# Side-chain replacements in a minibinder for a LuxR-type helix-turn-helix domain

The surface that the binder covers is a mostly nonpolar patch on an HTH LuxR-type domain-containing protein from Actinomycetes. On one side, a helix ends in two alanines followed by a glycine. On the other, a helix presents an isoleucine, several valines and an arginine. The 94-residue minibinder meets this patch with its third and fourth helices.

Target sequence: MVGKPVLDEEDLRLLRLLAAGLPLETVARQLGLSERTVRRRIRAVCDRLGVNAPIQAVVWAVRRGML

Starting binder sequence: PSENKKLIEELVSRLEKVKNVSDEEFAKNVKELLEIASSIGYDPSDPKSILVSNIRTLLGNAYRSSDEEFKRRLRKLIFTDYEILKEKVEAENQ

Predicted complex (target, then binder):
Amino acid sequence: MVGKPVLDEEDLRLLRLLAAGLPLETVARQLGLSERTVRRRIRAVCDRLGVNAPIQAVVWAVRRGML
Amino acid sequence: PSENKKLIEELVSRLEKVKNVSDEEFAKNVKELLEIASSIGYDPSDPKSILVSNIRTLLGNAYRSSDEEFKRRLRKLIFTDYEILKEKVEAENQ
Repeated sequence: MVGKPVLDEEDLRLLRLLAAGLPLETVARQLGLSERTVRRRIRAVCDRLGVNAPIQAVVWAVRRGML
Repeated sequence: PSENKKLIEELVSRLEKVKNVSDEEFAKNVKELLEIASSIGYDPSDPKSILVSNIRTLLGNAYRSSDEEFKRRLRKLIFTDYEILKEKVEAENQ
């Protein structure tokens, strides 16, 4: 049985929007969240993956076939 | 900021020329494309800057990899961002 995934469905949805180069304001609106919450989630994803920037998290997911 | 406009237009033009070429031909162009993308300064007042930054990062990863499937997936993302970038450039020139 697989343990908790490093990236869940909400994380992948966030990453798809970031991969499209959308401004954070637009990402927040599409997710129904505040910009502060979006920034917090991006930071959490990046911290979990050990990367320094959101696009690096996108690359990480692409490498694993998740995008 | 006006120097960035010219460089962004050059990036769009160069990407357009290789949009529909084979993966092998695209790979031959990755270094030059990366150099152009890397020459563009970041302008926080310009919404095109994040698209350029994403394209540069994706190109860098493609340039450094020998994994053909991974490079194909990166190419798809590069051209997704390219289409949005091209649209913004065209809107500004209208």

All structures and binding outcomes here are computer predictions, and none comes from an experiment. Each variant is made from, and compared with, the baseline, meaning the best design so far. Replacements are always in the binder.

## Phe70 to Tyr

What happens when Phe70, in helix 4, gains a hydroxyl group? The variant scores far below the baseline. Phenylalanine lies against the target's Val59, Val62 and Arg63, whereas the tyrosine version cannot be placed reliably on the target. A hydroxyl lengthens the side chain and needs a hydrogen-bond partner, which may make it awkward beside valines.

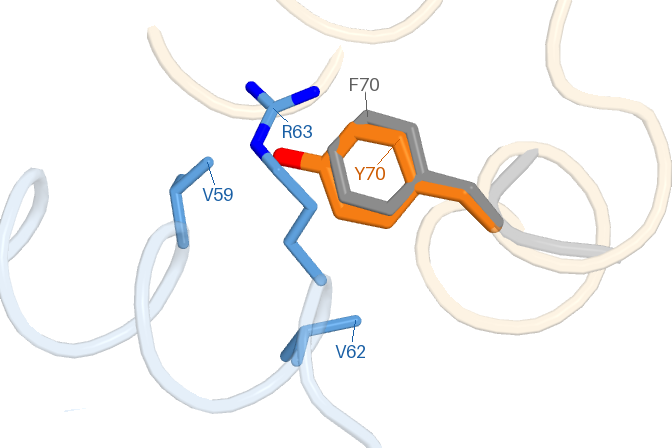
Phe70 to Tyr, overlaid on the earlier pose near target Val59, Val62 and Arg63, with the old side chain gray, the new one orange and target residues blue. Throughout, dashed lines are the polar contacts of just the one model drawn; the discussion ignores those that don't recur across predictions.

## Leu74 to His

Can histidine stand in for Leu74, one turn along helix 4? The predicted effect is strongly negative. Leucine rests on the target's Val62, and with histidine the binding position becomes uncertain. A flat, polar ring is probably a poor match for valine's methyl groups.

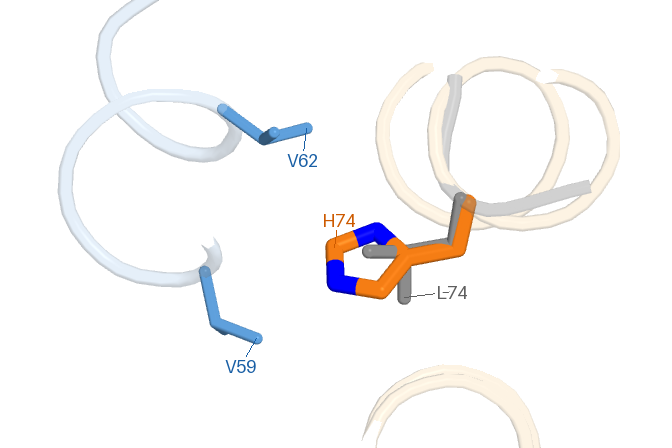
Leu74 to His, overlaid on the earlier pose near target Val59 and Val62.

## Leu51 to Ile and Leu77 to Gln

How does the design fare with isoleucine at 51 in helix 3 and glutamine at 77 in helix 4? It ranks much lower, with no dependable bound structure. Leu51 normally covers the target's Gly21, while Leu77 grazes its Val58 and Val62. Isoleucine moves a branch toward the backbone and glutamine brings an amide near nonpolar groups, so either could be responsible.

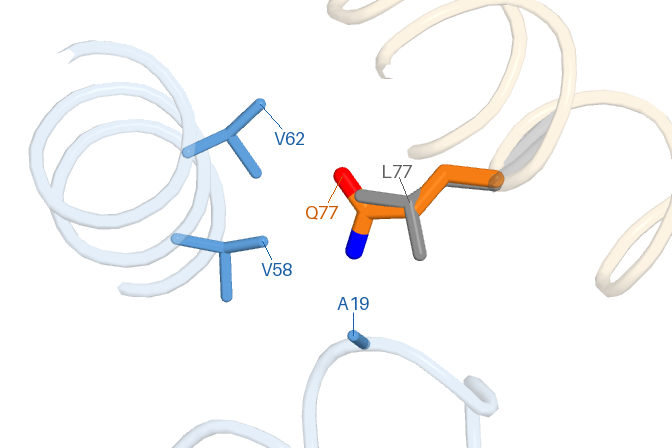
Leu77 to Gln, overlaid on the earlier pose near target Ala19, Val58 and Val62.

## Leu77 to Met and Ile84 to Ala

What if helix 4 carries methionine at 77 and alanine at 84? This pair scores well below the baseline, and its placement is unreliable. Alanine may be too short to reach the target's Ala20 as Ile84 does, and flexible methionine may sit differently beside the target valines. Their effects cannot be separated.

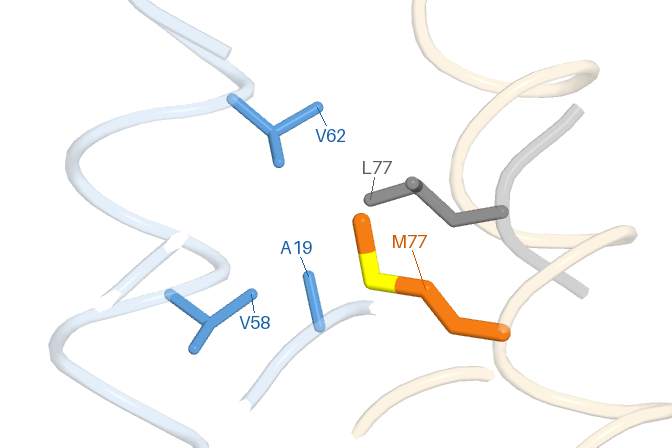
Leu77 to Met near target Ala19, Val58 and Val62.

## Phe70 to Tyr and Asp81 to Tyr

What comes of tyrosines at both 70 and 81 in helix 4? The ranking falls steeply, and no clear binding arrangement emerges. Asp81 only brushes the target's Ala19, Ala20 and Gly21, where tyrosine would add considerable bulk. Since Tyr70 alone causes a large drop, the pair says little about Tyr81.

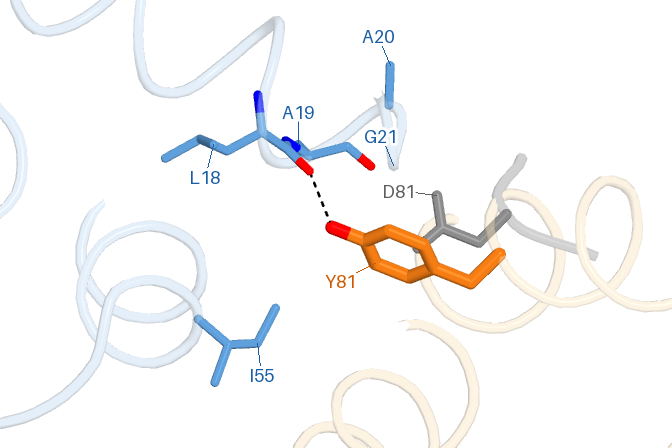
Asp81 to Tyr near target Leu18, Ala19, Ala20, Gly21 and Ile55.

## Phe70 to Asn and Leu74 to Phe

Can the aromatic ring move from 70 to 74, leaving asparagine behind? The predicted effect is heavily negative, and the binder has no well-defined position. Both original side chains touch the target's Val62. Asparagine offers less nonpolar surface there and Phe74 needs more room, and either might matter.

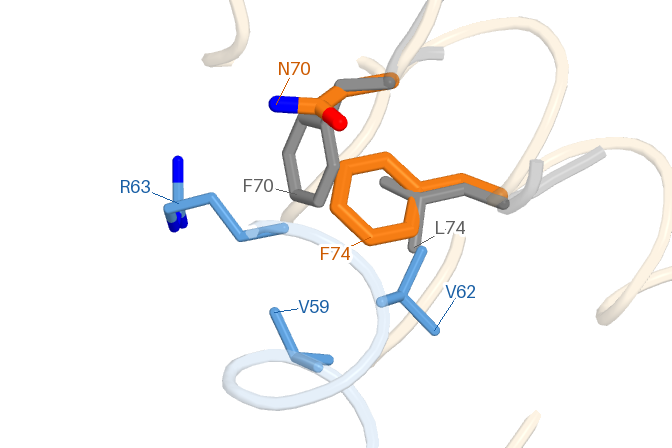
Phe70 to Asn and Leu74 to Phe, overlaid on the earlier pose near target Val59, Val62 and Arg63.

## Asn61 to Val

Does valine suit position 61 in helix 3, where asparagine leans on the target's Val59? The variant ranks far lower and lacks a trustworthy pose. The old contact does not explain this, since valines can pack well together. Valine's early branching may fit the helix poorly, or the amide may be useful near the target's Arg63.

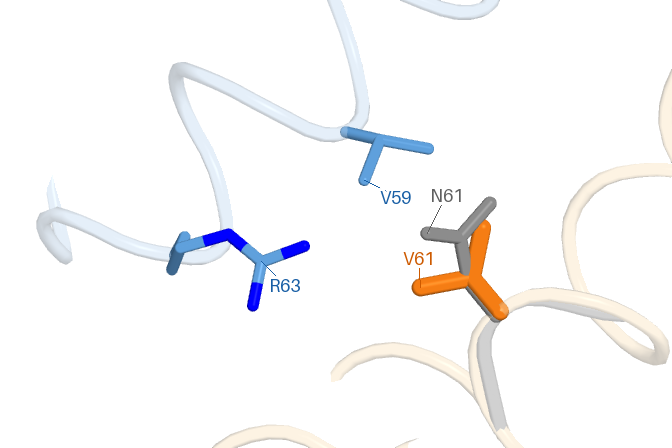
Asn61 to Val, overlaid on the earlier pose near target Val59 and Arg63.

## Phe70 to Asp

How does a negative charge fare at position 70, near the target's Arg63? It scores far below phenylalanine, leaving the complex uncertain. Aspartate could in principle pair with arginine, but it cannot cover the target's Val59 and Val62 as the ring does. Nonpolar coverage seems to matter more here than opposite charges.

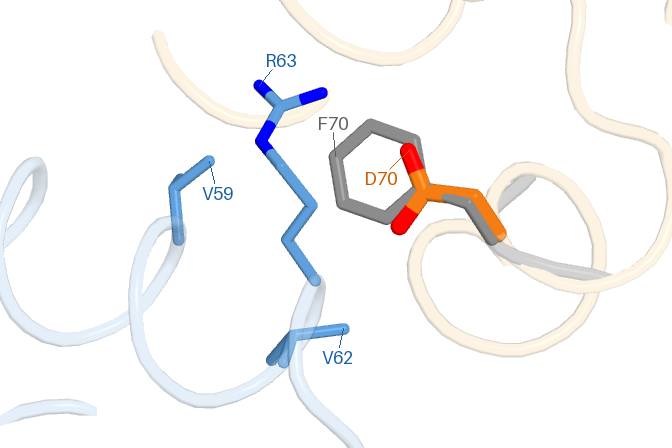
Phe70 to Asp, overlaid on the earlier pose near target Val59, Val62 and Arg63.

## Arg73 to Gln

What does shorter, neutral glutamine do in place of Arg73 in helix 4? Its predicted effect is sharply negative. Arginine lies along the target's Val62, while the glutamine variant finds no convincing position. The lost reach, the lost charge or both may account for this.

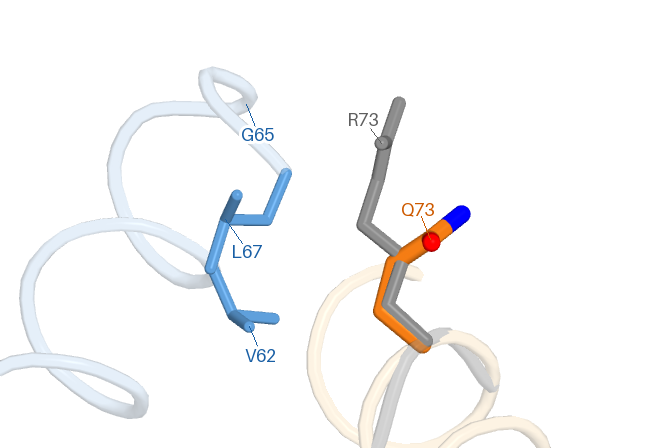
Arg73 to Gln, overlaid on the earlier pose near target Val62, Gly65 and Leu67.

## Arg14 to Lys and Ile84 to Val

What follows from lysine at 14 in helix 1 and valine at 84 in helix 4? The variant scores above the starting design and becomes the baseline, carrying both replacements forward. Neither residue at 14 keeps steady contact with the target. Ile84 presses on the target's Ala20, whereas the smaller valine only skims Ala20 and Gly21. Less bulk may let the helix settle closer, but the contacts do not establish a cause, and Lys14 could contribute indirectly.

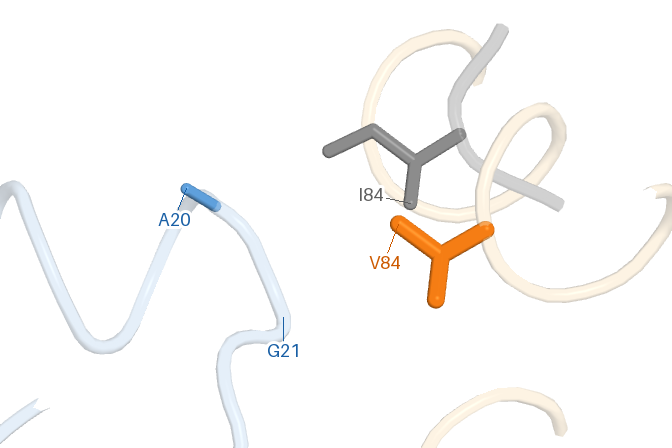
Ile84 to Val near target Ala20 and Gly21.

## Thr80 to Ala

What is the effect of trimming Thr80 in helix 4 to alanine? The ranking is essentially unchanged, so the baseline keeps threonine. Its contact with the target's Ala20 gives way to a light touch on Ala19 and Ala20. Threonine's hydroxyl and extra methyl group appear dispensable here.

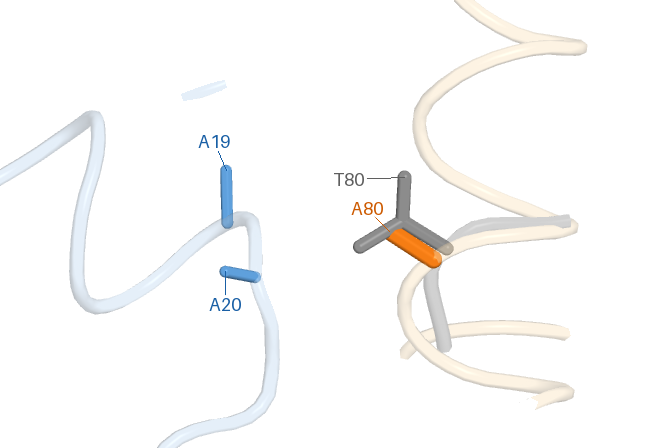
Thr80 to Ala near target Ala19 and Ala20.

## Leu51 to Met and Phe70 to His

How do methionine at 51 and histidine at 70 perform together? They rank much lower than the baseline, without a reliable docking position. Methionine changes the shape facing the target's Gly21, and histidine offers a smaller, more polar ring to its Val59, Val62 and Arg63. Earlier results make position 70 a suspect, though Met51 may share the blame.

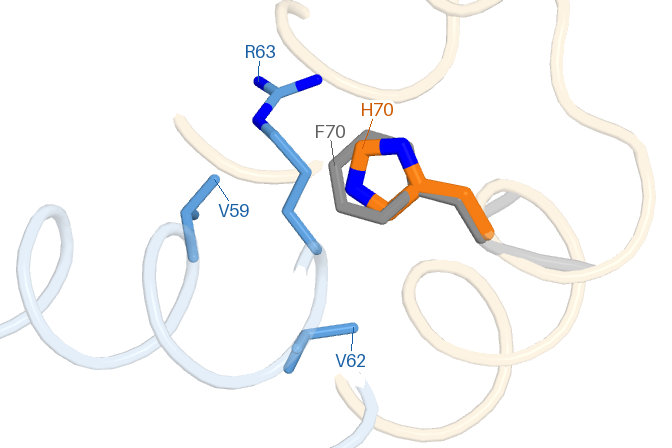
Phe70 to His, overlaid on the earlier pose near target Val59, Val62 and Arg63.

## Asp81 to Asn

What happens when the carboxylate at 81 becomes an amide? The predicted effect is positive, and Asn81 joins the baseline. Aspartate makes only glancing contact with the target's Ala19, Ala20 and Gly21, but asparagine forms a hydrogen bond to the backbone of Ala19. Helix ends expose carbonyl oxygens, to which an amide can donate a hydrogen and a charged carboxylate cannot. That likely explains the gain from such a small change in shape.

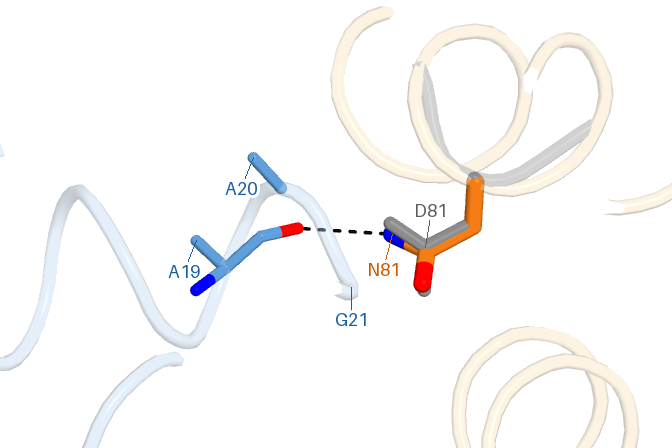
Asp81 to Asn near target Ala19, Ala20 and Gly21.

## Leu77 to Ile and Thr80 to Ala

How does the design respond to isoleucine at 77 together with alanine at 80? It ranks higher, and both replacements enter the baseline. The partners stay the same: residue 77, which in the Asn81 design already rests on the target's Ala19, remains there, and residue 80 stays against Ala20. A subtly better fit is plausible. Ala80 alone made little difference, which hints at Ile77, but that comparison lacked Asn81 and isoleucine is not tested alone.

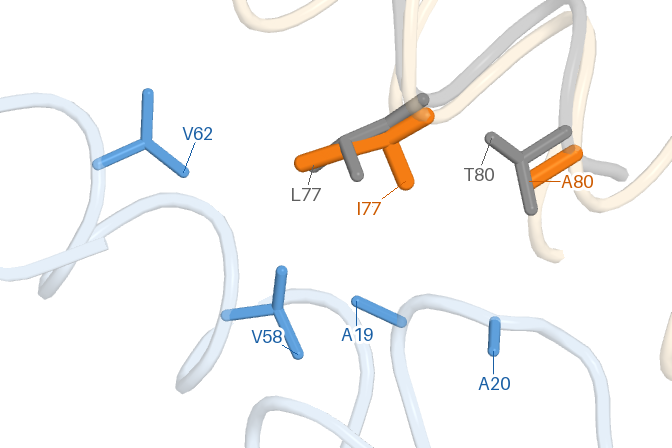
Leu77 to Ile and Thr80 to Ala near target Ala19, Ala20, Val58 and Val62.

## Asn54 to Asp and Leu58 to Phe

What if helix 3 presents aspartate at 54 and phenylalanine at 58? The variant scores far below the baseline, and its position on the target is unresolved. Both original residues sit against the target's Ile55. A charge beside this nonpolar side chain could be costly, as could crowding by the larger ring.

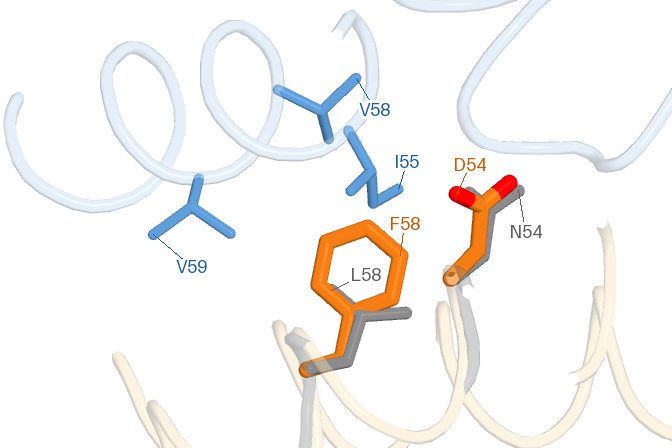
Asn54 to Asp and Leu58 to Phe, overlaid on the earlier pose near target Ile55, Val58 and Val59.

## Asn54 to Met and Phe70 to Leu

How do two nonpolar replacements, methionine at 54 and leucine at 70, compare with the baseline? They rank far lower, although the binder still docks. Met54 keeps asparagine's contact with the target's Ile55. Leu70 reaches the target's Val62 and Arg63 but loses Val59. That suggests position 70 needs the ring's span as well as nonpolar character, though Met54 may also cost something.

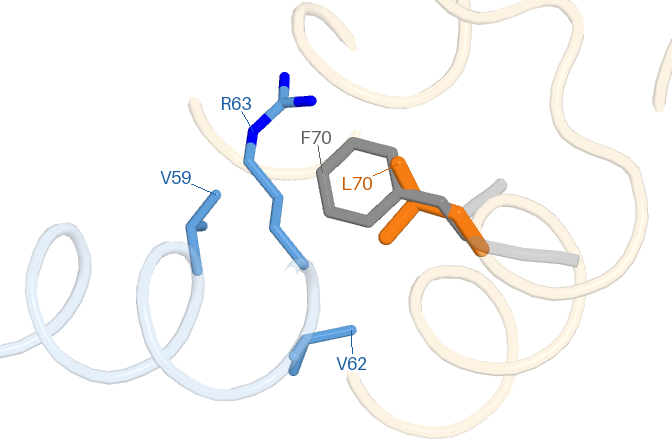
Phe70 to Leu near target Val59, Val62 and Arg63.

## Phe70 to Tyr and Leu74 to Phe

What results from tyrosine at 70 alongside phenylalanine at 74? The predicted effect is strongly negative. Tyr70 touches the target's Arg63 and hydrogen-bonds to its backbone, but leaves Val59 and Val62. Phe74 spreads beyond leucine's contact with Val62 to reach Val59 and Arg63 too. The new contacts evidently do not make up for the original fit, in keeping with the drop from Tyr70 alone.

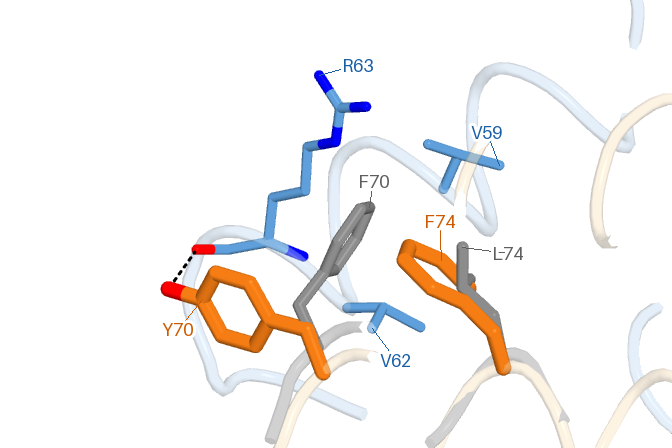
Phe70 to Tyr and Leu74 to Phe near target Val59, Val62 and Arg63.

## Leu51 to Ala and Arg73 to Lys

Where does a variant with alanine at 51 and lysine at 73 stand? It scores below the baseline, which stays as it is. In this baseline Arg73 touches the target's Val62 and hydrogen-bonds to the backbone of Leu67, and lysine preserves both interactions. Ala51, however, loses steady contact with the target's Gly21. Elsewhere the binder's Val84 moves against Gly21 and its Leu74 leaves Val62. The shortened residue 51 is the likelier cause, but it is not isolated.

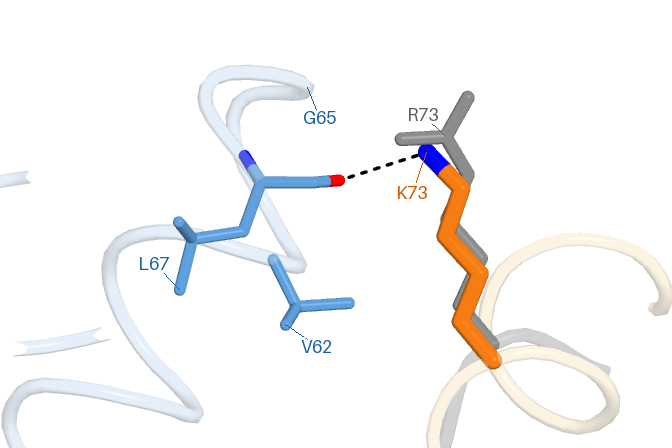
Arg73 to Lys near target Val62, Gly65 and Leu67.

## Leu51 to Phe and Phe70 to Arg

What do phenylalanine at 51 and arginine at 70 do together? The design ranks much lower, with no credible bound arrangement. Phe51 may crowd the target's Gly21, while Arg70 puts a positive charge in place of the ring that covers its Val59, Val62 and positively charged Arg63. Either could disrupt the fit.

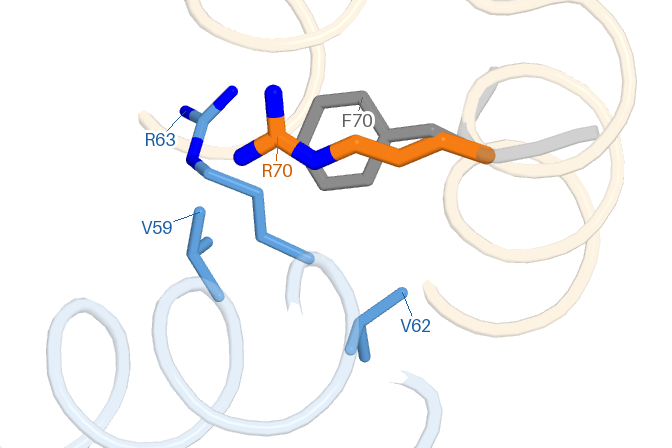
Phe70 to Arg, overlaid on the earlier pose near target Val59, Val62 and Arg63.

## The resulting design

The best design combines Arg14 to Lys, Leu77 to Ile, Thr80 to Ala, Asp81 to Asn and Ile84 to Val. It ranks far above the starting binder, and its interface is predicted with confidence.

Final binder sequence: PSENKKLIEELVSKLEKVKNVSDEEFAKNVKELLEIASSIGYDPSDPKSILVSNIRTLLGNAYRSSDEEFKRRLRKIIFANYEVLKEKVEAENQ

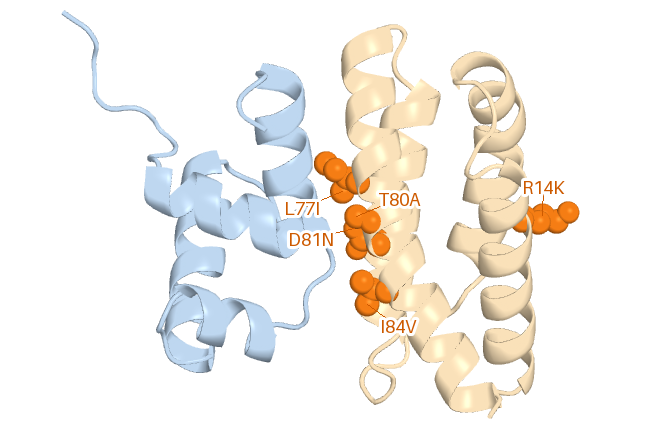
The whole final complex, with the target pale blue, the binder pale orange and side chains that differ from the start as orange spheres.

## What this target wants from a binder

Against the target's Val59, Val62 and Arg63, the predictions favor phenylalanine at binder position 70, supported by leucine at 74 and a long, positive side chain at 73 that reaches the backbone of target Leu67. They also favor keeping Asn61, which in the final model touches the target's Val59 and hydrogen-bonds to its Arg63. Tyr70, Asp70, His74, Gln73 and Val61 are each strongly disfavored on their own.

Binder Asn54, Thr57 and Leu58 cover the target's Ile55, and Leu51 covers its Gly21. Every variant altering 51, 54 or 58 ranks lower, though always with a second replacement present, and Thr57 is untested.

The predicted gains cluster around the target's Ala19 and Ala20. Here the models favor a neutral hydrogen-bond donor, Asn81, over a negative charge, flanked by compact nonpolar side chains: Ile77, Ala80 and Val84. The evidence is clearest for Asn81, since the others improve the ranking only as parts of pairs.